Side-chain changes in an antibody Fv designed against a bAvd-like protein

The target was a bAvd-like domain-containing protein from the Parcubacteria group: MINDPNKLSGQFSIDIPIFKKTYDFMREFYIFELDFPKKDRYTLGQRCEFYIVDILEGIMMAAQTEKSRKLQILEGVSNKLDLLKVFIRLSADLKILSDKRYVVCQNHLQEIGRMLGGWIRSVRE

The starting Fv, with VH and VL each numbered sequentially, was: VH: EVQLVQSGAEVKKPGESLKISCKGSGYDFARRKLGWVRQMPGKGLEWMGLISPSWDYIEYSPSFQGQVTISADKSITTAYLQWSSLKASDTAMYYCARIGFLFHPGLDSWGQGTLVTVSS VL: DIVMTQTPLSSPVTLGQPASISCRSSQSLVILEMFTQLSWLQQRPGQPPRLLIYEASKRYSGVPDRFSGSGAGTDFTLKISRVEAEDVGVYYCMQGLKIPYTFGGGTKVEIK

This is the structural model for those sequences.
């Protein structure tokens, strides 16, 4: 509680794990995207990239802002995460992602979702 | 290639309203945050606030909360800074600046500035 | 608010000689234990500011390599290895960690 360097910097431990998890997902998705057909990279792939980047930006914004303002940002992150899940599922349904790679993505997105839900809950309290 | 073009200089009297603009081009306007910076004559830089168009999010520096309105119109890639009633102390240069992407904290593109002169 | 303290206020320098500008923040500028939210801006006379250095030490695109940034935590330095006439102006550090973003008071670099 007292003299925590992360508290003093305006950052808290909750935002570090969710950011790192999302960043790791972005890195892995870019690798998977190398095997997308070219047309799908510039459409479906690019849309997924935009959502991942938006989620990272929203996490950073939430980490930088005061508690009373975090909820709006985090709910926006939640909406973008839901859309990302839909497009990742679509990628698998269209056989652009292999079943194995889809499971990897799904595991990442589920964990990010659990962390985000916890963060939203803590901000509401 | 990235450009932020601001509206022209303004000479106003106290009590008048004013809306100045900053048009972005050469990048995805809605995806980047844009900030407003004041520089009073002979003084340093002061942060006024920011807008994130894609997040529908506006945040003001406490010194400027309630003193100005920040807004944007994504359809014409333009941000605005607005006063309902100018004071002589609002005389300054006003810059818009694009906030760096993710963890690049700099203001990586700047408008040319809008000089606002408010004299009684 | 995070207070940014710059020194010196004025730095008269002979052409071709180095200049060094210090900036201290009232708290650490590291986010997520990985990224330092410190940048340096240059404002030439009559011009808008421009970005020189981001993330404490990374030169922005198009910035000459005579500009370098260093530091971590709360103490930061901008160095100009060989001052040229075009380097005259005011230099600001800025923190991007916490809203409101805040600037140092500025350091005027001038040729003597």
């Amino acid at each position: 509680m007292i003299n925590d360097p992360n508290k003093l910097s305006g950052q808290f431990s909750i935002d570090i794990p969710i950011f790192k998890k999302t960043y790791d997902f972005m890195r892995e998705f870019y690798i998977f995207e190398l095997d997308f057909p070219k047309k799908d990279r510039y459409t479906l792939g690019q849309r997924c990239e935009f959502y991942i980047v938006d989620i990272l930006e929203g996490i950073m914004m939430a980490a930088q802002t005061e508690k009373s303002r975090k909820l709006q940002i985090l709910e926006g992150v939640s909406n973008k995460l839901d859309l990302l899940k839909v497009f990742i599922r679509l990628s698998a349904d269209l056989k652009i992602l292999s079943d194995k790679r889809y499971v990897v993505c799904q595991n990442h997105l589920q964990e990010i979702g659990r962390m985000l839900g916890g963060w939203i809950r803590s901000v509401r309290e | 290639e990235v450009q932020l073009v601001q509206s022209g200089a303004e000479v106003k009297k106290p009590g008048e309203s004013l809306k100045i603009s900053c048009k972005g081009s050469g990048y995805d306007f809605a995806r980047r945050k844009l900030g407003w910076v004041r520089q009073m004559p002979g003084k340093g830089l002061e942060w006024m606030g920011l807008i994130s168009p894609s997040w529908d999010y506006i945040e003001y520096s406490p010194s400027f909360q309630g003193q100005v309105t920040i807004s944007a119109d994504k359809s014409i890639t333009t941000a605005y800074l607005q006063w309902s009633s100018l004071k002589a102390s609002d005389t300054a240069m006003y810059y818009c600046a694009r906030i760096g992407f993710l963890f690049h904290p700099g203001l990586d593109s700047w408008g040319q500035g809008t000089l606002v002169t408010v004299s009684s | 608010d995070i207070v940014m303290t710059q020194t010196p206020l004025s730095s008269p320098v002979t052409l071709g000689q180095p200049a060094s500008i210090s900036c201290r923040s009232s708290q650490s500028l590291v986010i997520l234990e990985m990224f330092t939210q410190l940048s340096w801006l240059q404002q030439r006379p009559g011009q808008p500011p421009r970005l020189l250095i981001y993330e404490a030490s990374k030169r922005y695109s198009g910035v000459p390599d005579r500009f370098s940034g260093s530091g971590a935590g709360t103490d930061f330095t901008l160095k100009i290895s060989r001052v040229e006439a075009e380097d005259v102006g005011v230099y600001y550090c800025m923190q991007g960690l916490k809203i409101p973003y805040t600037f140092g008071g500025g350091t005027k670099v001038e040729i003597k």

All structures and effects on binding described here were computed, and none was tested by experiment.

The first variant carried VH W55M, and its predicted affinity fell below that of the starting design. In CDR-H2, W55 had lain against target helix residues D54, G58, M61, I73, G76 and V77, and also reached K80. Glycines leave room on a helix for a broad ring, a space that methionine probably filled poorly, although the variant could not be placed reliably on the target. The starting design remained the current lead.

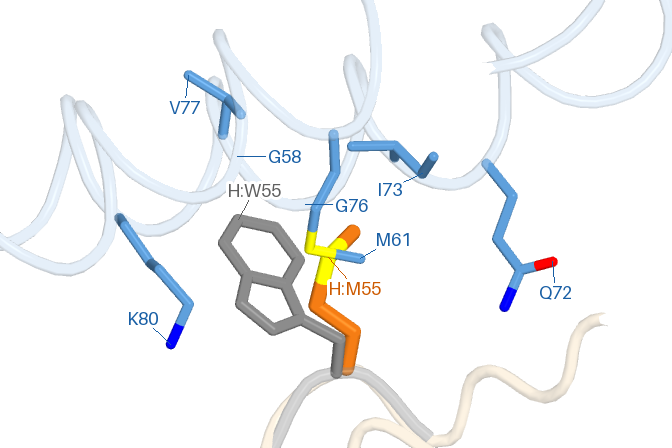
VH W55M laid onto the starting pose near target G58, M61, I73 and V77, with the old side chain gray, the new one orange and target residues blue. Throughout, dashed lines are the polar contacts of just the one model drawn; the text counts only contacts that most of the models share.

The pair VH W55Q and VL I99S was predicted to underperform the current lead by a wide margin. VL I99 in CDR-L3 had only grazed target Q64, so losing the extensive tryptophan contact was the likelier cause. The two changes were not separated, however, and the model gave no dependable binding arrangement.

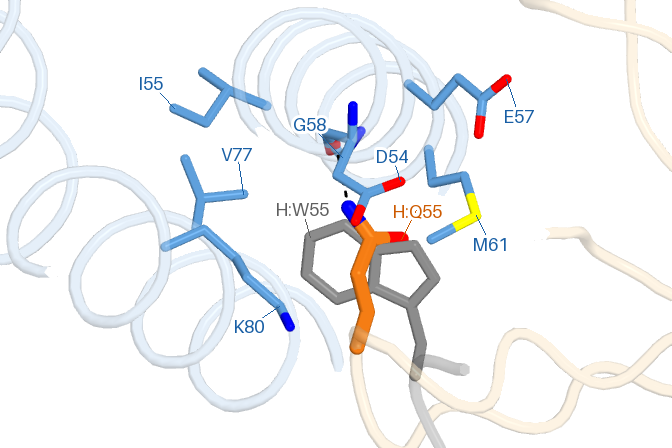
VH W55Q beside target D54, E57, G58, M61 and V77.

For VL Q27M, computed binding held about steady. Neither side chain at this CDR-L1 position made a lasting contact with the target, which fitted the lack of effect. The change was not kept.

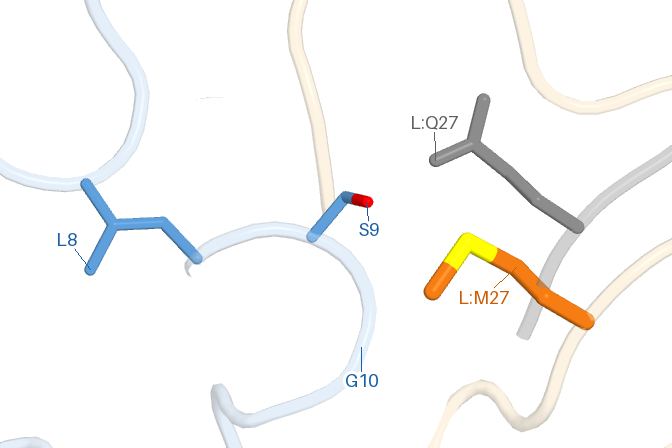
VL Q27M with target L8, S9 and G10.

With VL L32I, the Fv was expected to bind much like the current lead. Both leucine and isoleucine in CDR-L1 rested against target F19, and I32 added a hydrogen bond between its backbone and that of target I14. Exchanging aliphatic side chains of equal size apparently mattered little, and the lead was unchanged.

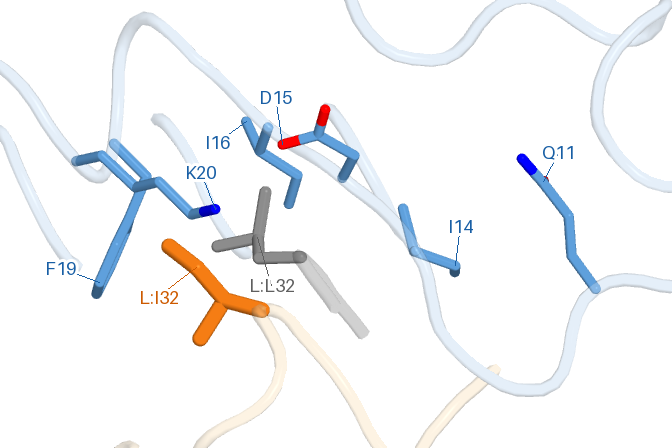
VL L32I near target I14, D15, I16 and F19.

VL L32F and VL F35M together gave a large predicted gain in affinity. Where L32 had met only target F19, F32 lay among target D15, I16, F19, I59, M60 and A63, its ring apparently large enough to bridge a mostly hydrophobic surface between helices. VL M35 also reached target F19, whereas F35 had made no stable contact.

Nearby, VL E33 gained a salt bridge to target K20, and VL M34 settled against target F19. VL K98 formed a hydrogen bond to the backbone of target A63, while the VL L97 backbone lost its bond to target Q64. The contacts pointed to F32, though this variant alone could not divide the credit. It became the current lead.

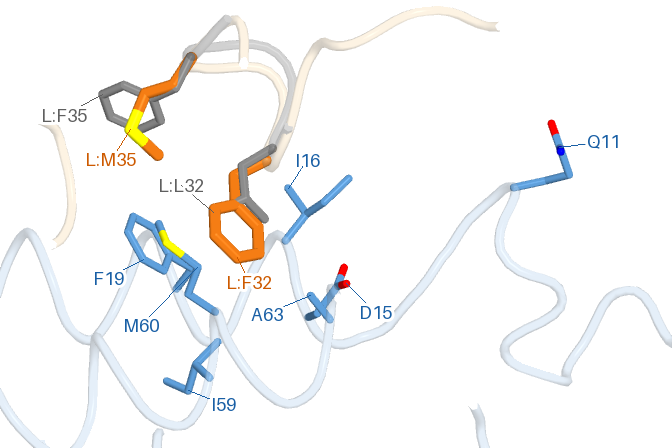
VL L32F and F35M among target D15, I16, F19, I59, M60 and A63.

When VL F32M was made in this lead, predicted affinity decreased. Methionine kept target D15 and F19 but lost I16, I59, M60 and A63. The Fv shifted on the target, and new contacts from VH F101 did not make up the difference. This single change suggested that the site rewarded the shape of the ring as well as its hydrophobicity, and F32 stayed.

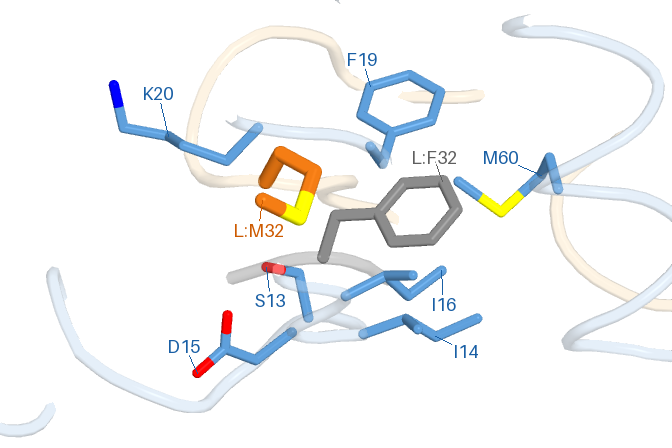
VL F32M near target D15, I16, F19 and M60.

The combination of VL K98Y and VL Y101D fell far short of the current lead in predicted binding. K98 had bonded to the backbone of target A63 and leaned on Q64, which VL Y101 also brushed. Removing that bond or introducing a carboxylate nearby could have been costly, but the modeled placement was too uncertain to show which. Neither change was retained.

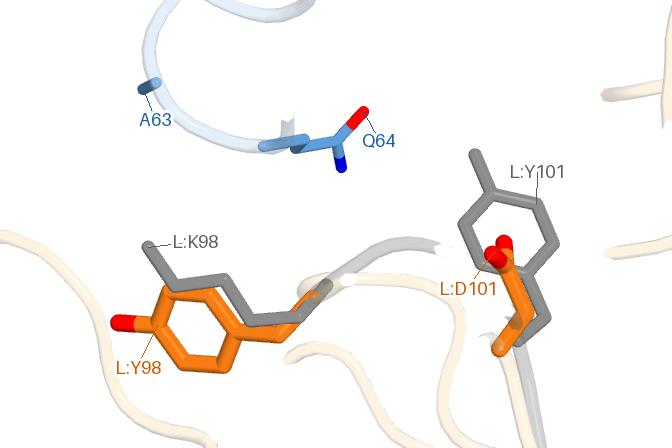
VL K98Y and Y101D laid onto the earlier design's pose beside target A63 and Q64.

For VL L97K, modeled binding was essentially level. Leucine and lysine each made only glancing contact with target Q64, so the position seemed to tolerate very different chemistry. VL M35 picked up a contact with target M60 without evident benefit, and the lead stood.

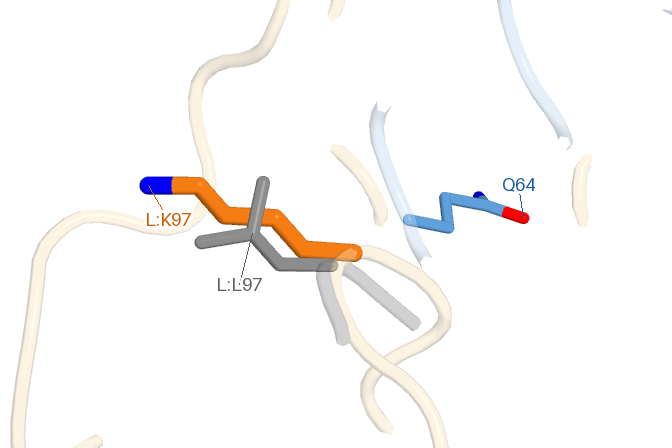
VL L97K beside target Q64.

An Fv carrying VH Y57F with VL M35F, L97K and I99L was predicted to bind more tightly. VH F57 preserved the tyrosine's packing against target M61, R69 and I73 but gave up Q72. VL L99 kept the main-chain hydrogen bond with target Q64 and now packed against that residue too. The restored VL F35 touched target F19 as methionine had, and VL K97 remained peripheral.

Elsewhere, VH W55 gained a hydrogen bond to target E57 and VL Y101 closed against target Q64, while VH E59 lost its hydrogen bond to target T65 and its packing with R69. No single change could be credited, and all four passed into the new lead.

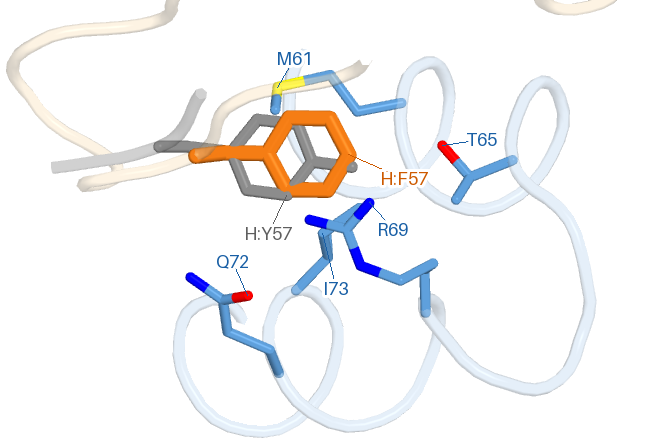
VH Y57F among target M61, T65, R69, Q72 and I73.

On the further change VL L99F, expected affinity increased. Phenylalanine retained the backbone bond and packing with target Q64 and extended to T65 in the adjoining loop, although VL Y101 no longer packed against Q64. The ring's greater reach was the likely benefit, and this variant became the current lead.

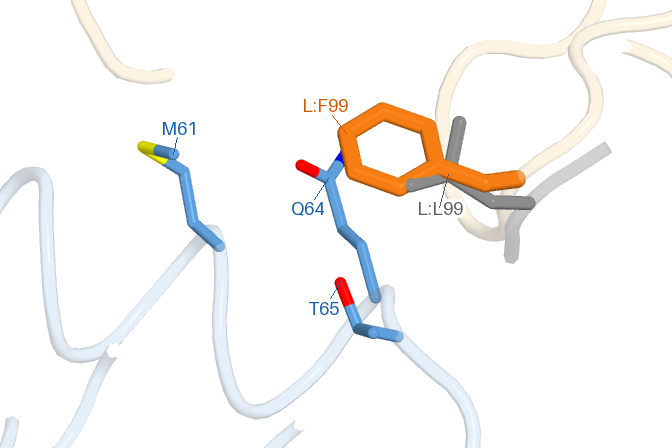
VL L99F near target M61, Q64 and T65.

VH S52N with VL F99L underperformed that lead in the prediction. VH N52 pressed against target M61, which serine had only skimmed, but the salt bridge from VH K33 to target E57 disappeared. VL L99 again failed to reach target T65. Undoing the preceding gain plausibly explained at least part of the loss, and the variant was dropped.

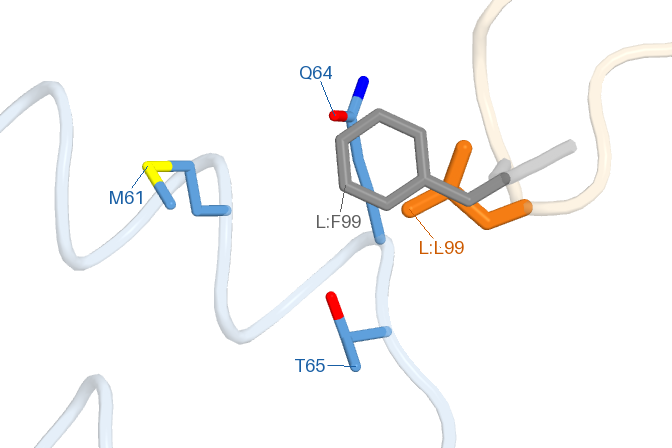
VL F99L near target M61, Q64 and T65.

For VH E59M combined with VL I31F, F32H and F99L, computed binding was much lower. In the lead, VH E59 formed a salt bridge with target R69, to which methionine offered only packing. The more polar VL H32 lost target I59, M60 and A63, VL L99 scarcely met target Q64 and T65, and VL E33 lost its salt bridge to target K20. VL F31 made new contacts with target F19, M60 and A63, but these evidently did not compensate. The lead was retained.

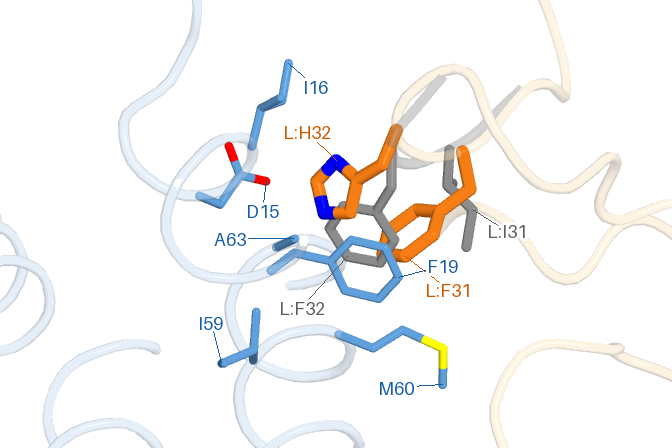
VL F32H and I31F among target D15, I16, F19, I59, M60 and A63.

With VH D56K and VH F101A, the Fv was modeled as binding about as well as the current lead. K56 formed a hydrogen bond through its backbone to target Q72, which D56 had hardly touched. In CDR-H3, A101 lost the contact with target V53, and VH F103 moved from target F19 to M26. Either both changes were mild or their effects canceled. Neither was carried forward.

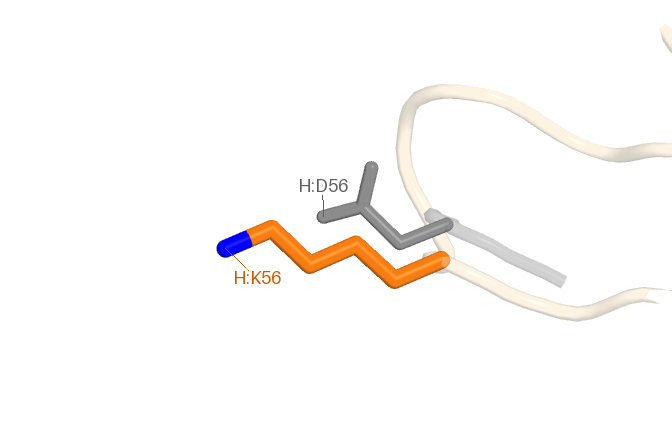
VH D56K, with no target residue close enough to be drawn.

VH K33R together with VL F32Y, K98Q and F99R produced a large predicted loss of affinity. Although still positive, VH R33 did not maintain the salt bridge to target E57. VL Y32 gained a hydrogen bond to target D15 but lost I59 and A63, perhaps because its hydroxyl suited that nonpolar surface poorly. VL Q98 no longer held target A63 or Q64, and VL R99 still engaged Q64 but missed T65. The cost could not be assigned to any one change, and all were discarded.

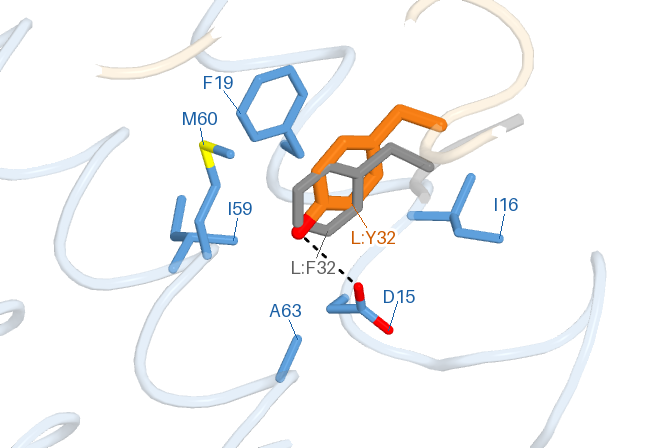
VL F32Y among target D15, I16, F19, I59, M60 and A63.

When VH S52G and VH E59R were introduced, predicted affinity dropped sharply. The charge reversal replaced the salt bridge to target R69 with two positive groups close together. VH F57 and I58 also lost their contacts with R69, and VH W55 lost its hydrogen bond to target E57. Repulsion was a reasonable explanation, though G52, which made no consistent contact, might also have loosened CDR-H2. The lead did not change.

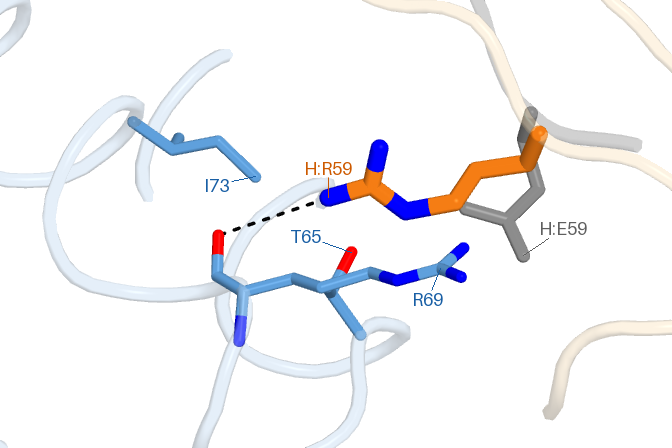
VH E59R near target T65, R69 and I73.

The best design overall therefore differed from the start by VH Y57F and VL L32F, L97K and I99F. It was predicted to bind far better than the starting Fv, with a confidently modeled interface, and its sequence was: VH: EVQLVQSGAEVKKPGESLKISCKGSGYDFARRKLGWVRQMPGKGLEWMGLISPSWDFIEYSPSFQGQVTISADKSITTAYLQWSSLKASDTAMYYCARIGFLFHPGLDSWGQGTLVTVSS VL: DIVMTQTPLSSPVTLGQPASISCRSSQSLVIFEMFTQLSWLQQRPGQPPRLLIYEASKRYSGVPDRFSGSGAGTDFTLKISRVEAEDVGVYYCMQGKKFPYTFGGGTKVEIK

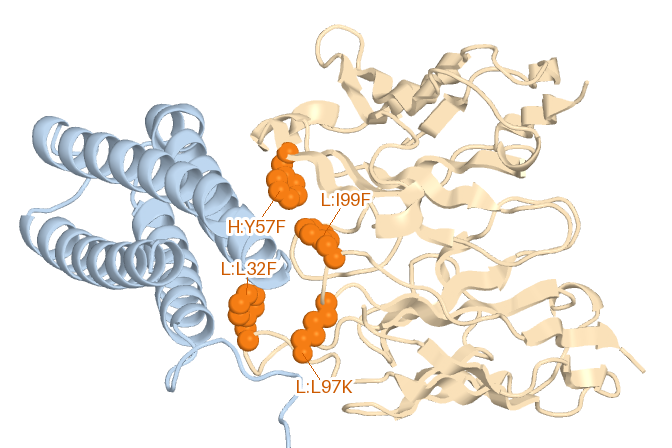
The final complex, with the target pale blue, the Fv pale orange and side chains that differ from the start shown as orange spheres.

Taken together, the predictions favored aromatic side chains spread across the target's helices. These were tryptophan at VH 55 over target G58, M61, I73, G76 and V77, phenylalanine at VL 32 between target F19 and the I59, M60 and A63 surface, and phenylalanine at VL 99 against target Q64 and T65. Phenylalanine at VH 57 was compatible with the surface around target M61 and I73. Around these rings, the favored design paired VH R31 with target D54, VH K33 with target E57, VH E59 with target R69 and VL E33 with target K20, while VL K98 bonded to the backbone of target A63. None of these polar residues was varied alone.

VL 27 and VL 97 tolerated the changes tried. The predictions argued against methionine or glutamine at VH 55, aliphatic or more polar side chains at VL 32, and leucine in place of the ring at VL 99. They also disfavored combinations that removed VL K98, broke the salt bridges or set a positive charge beside target R69.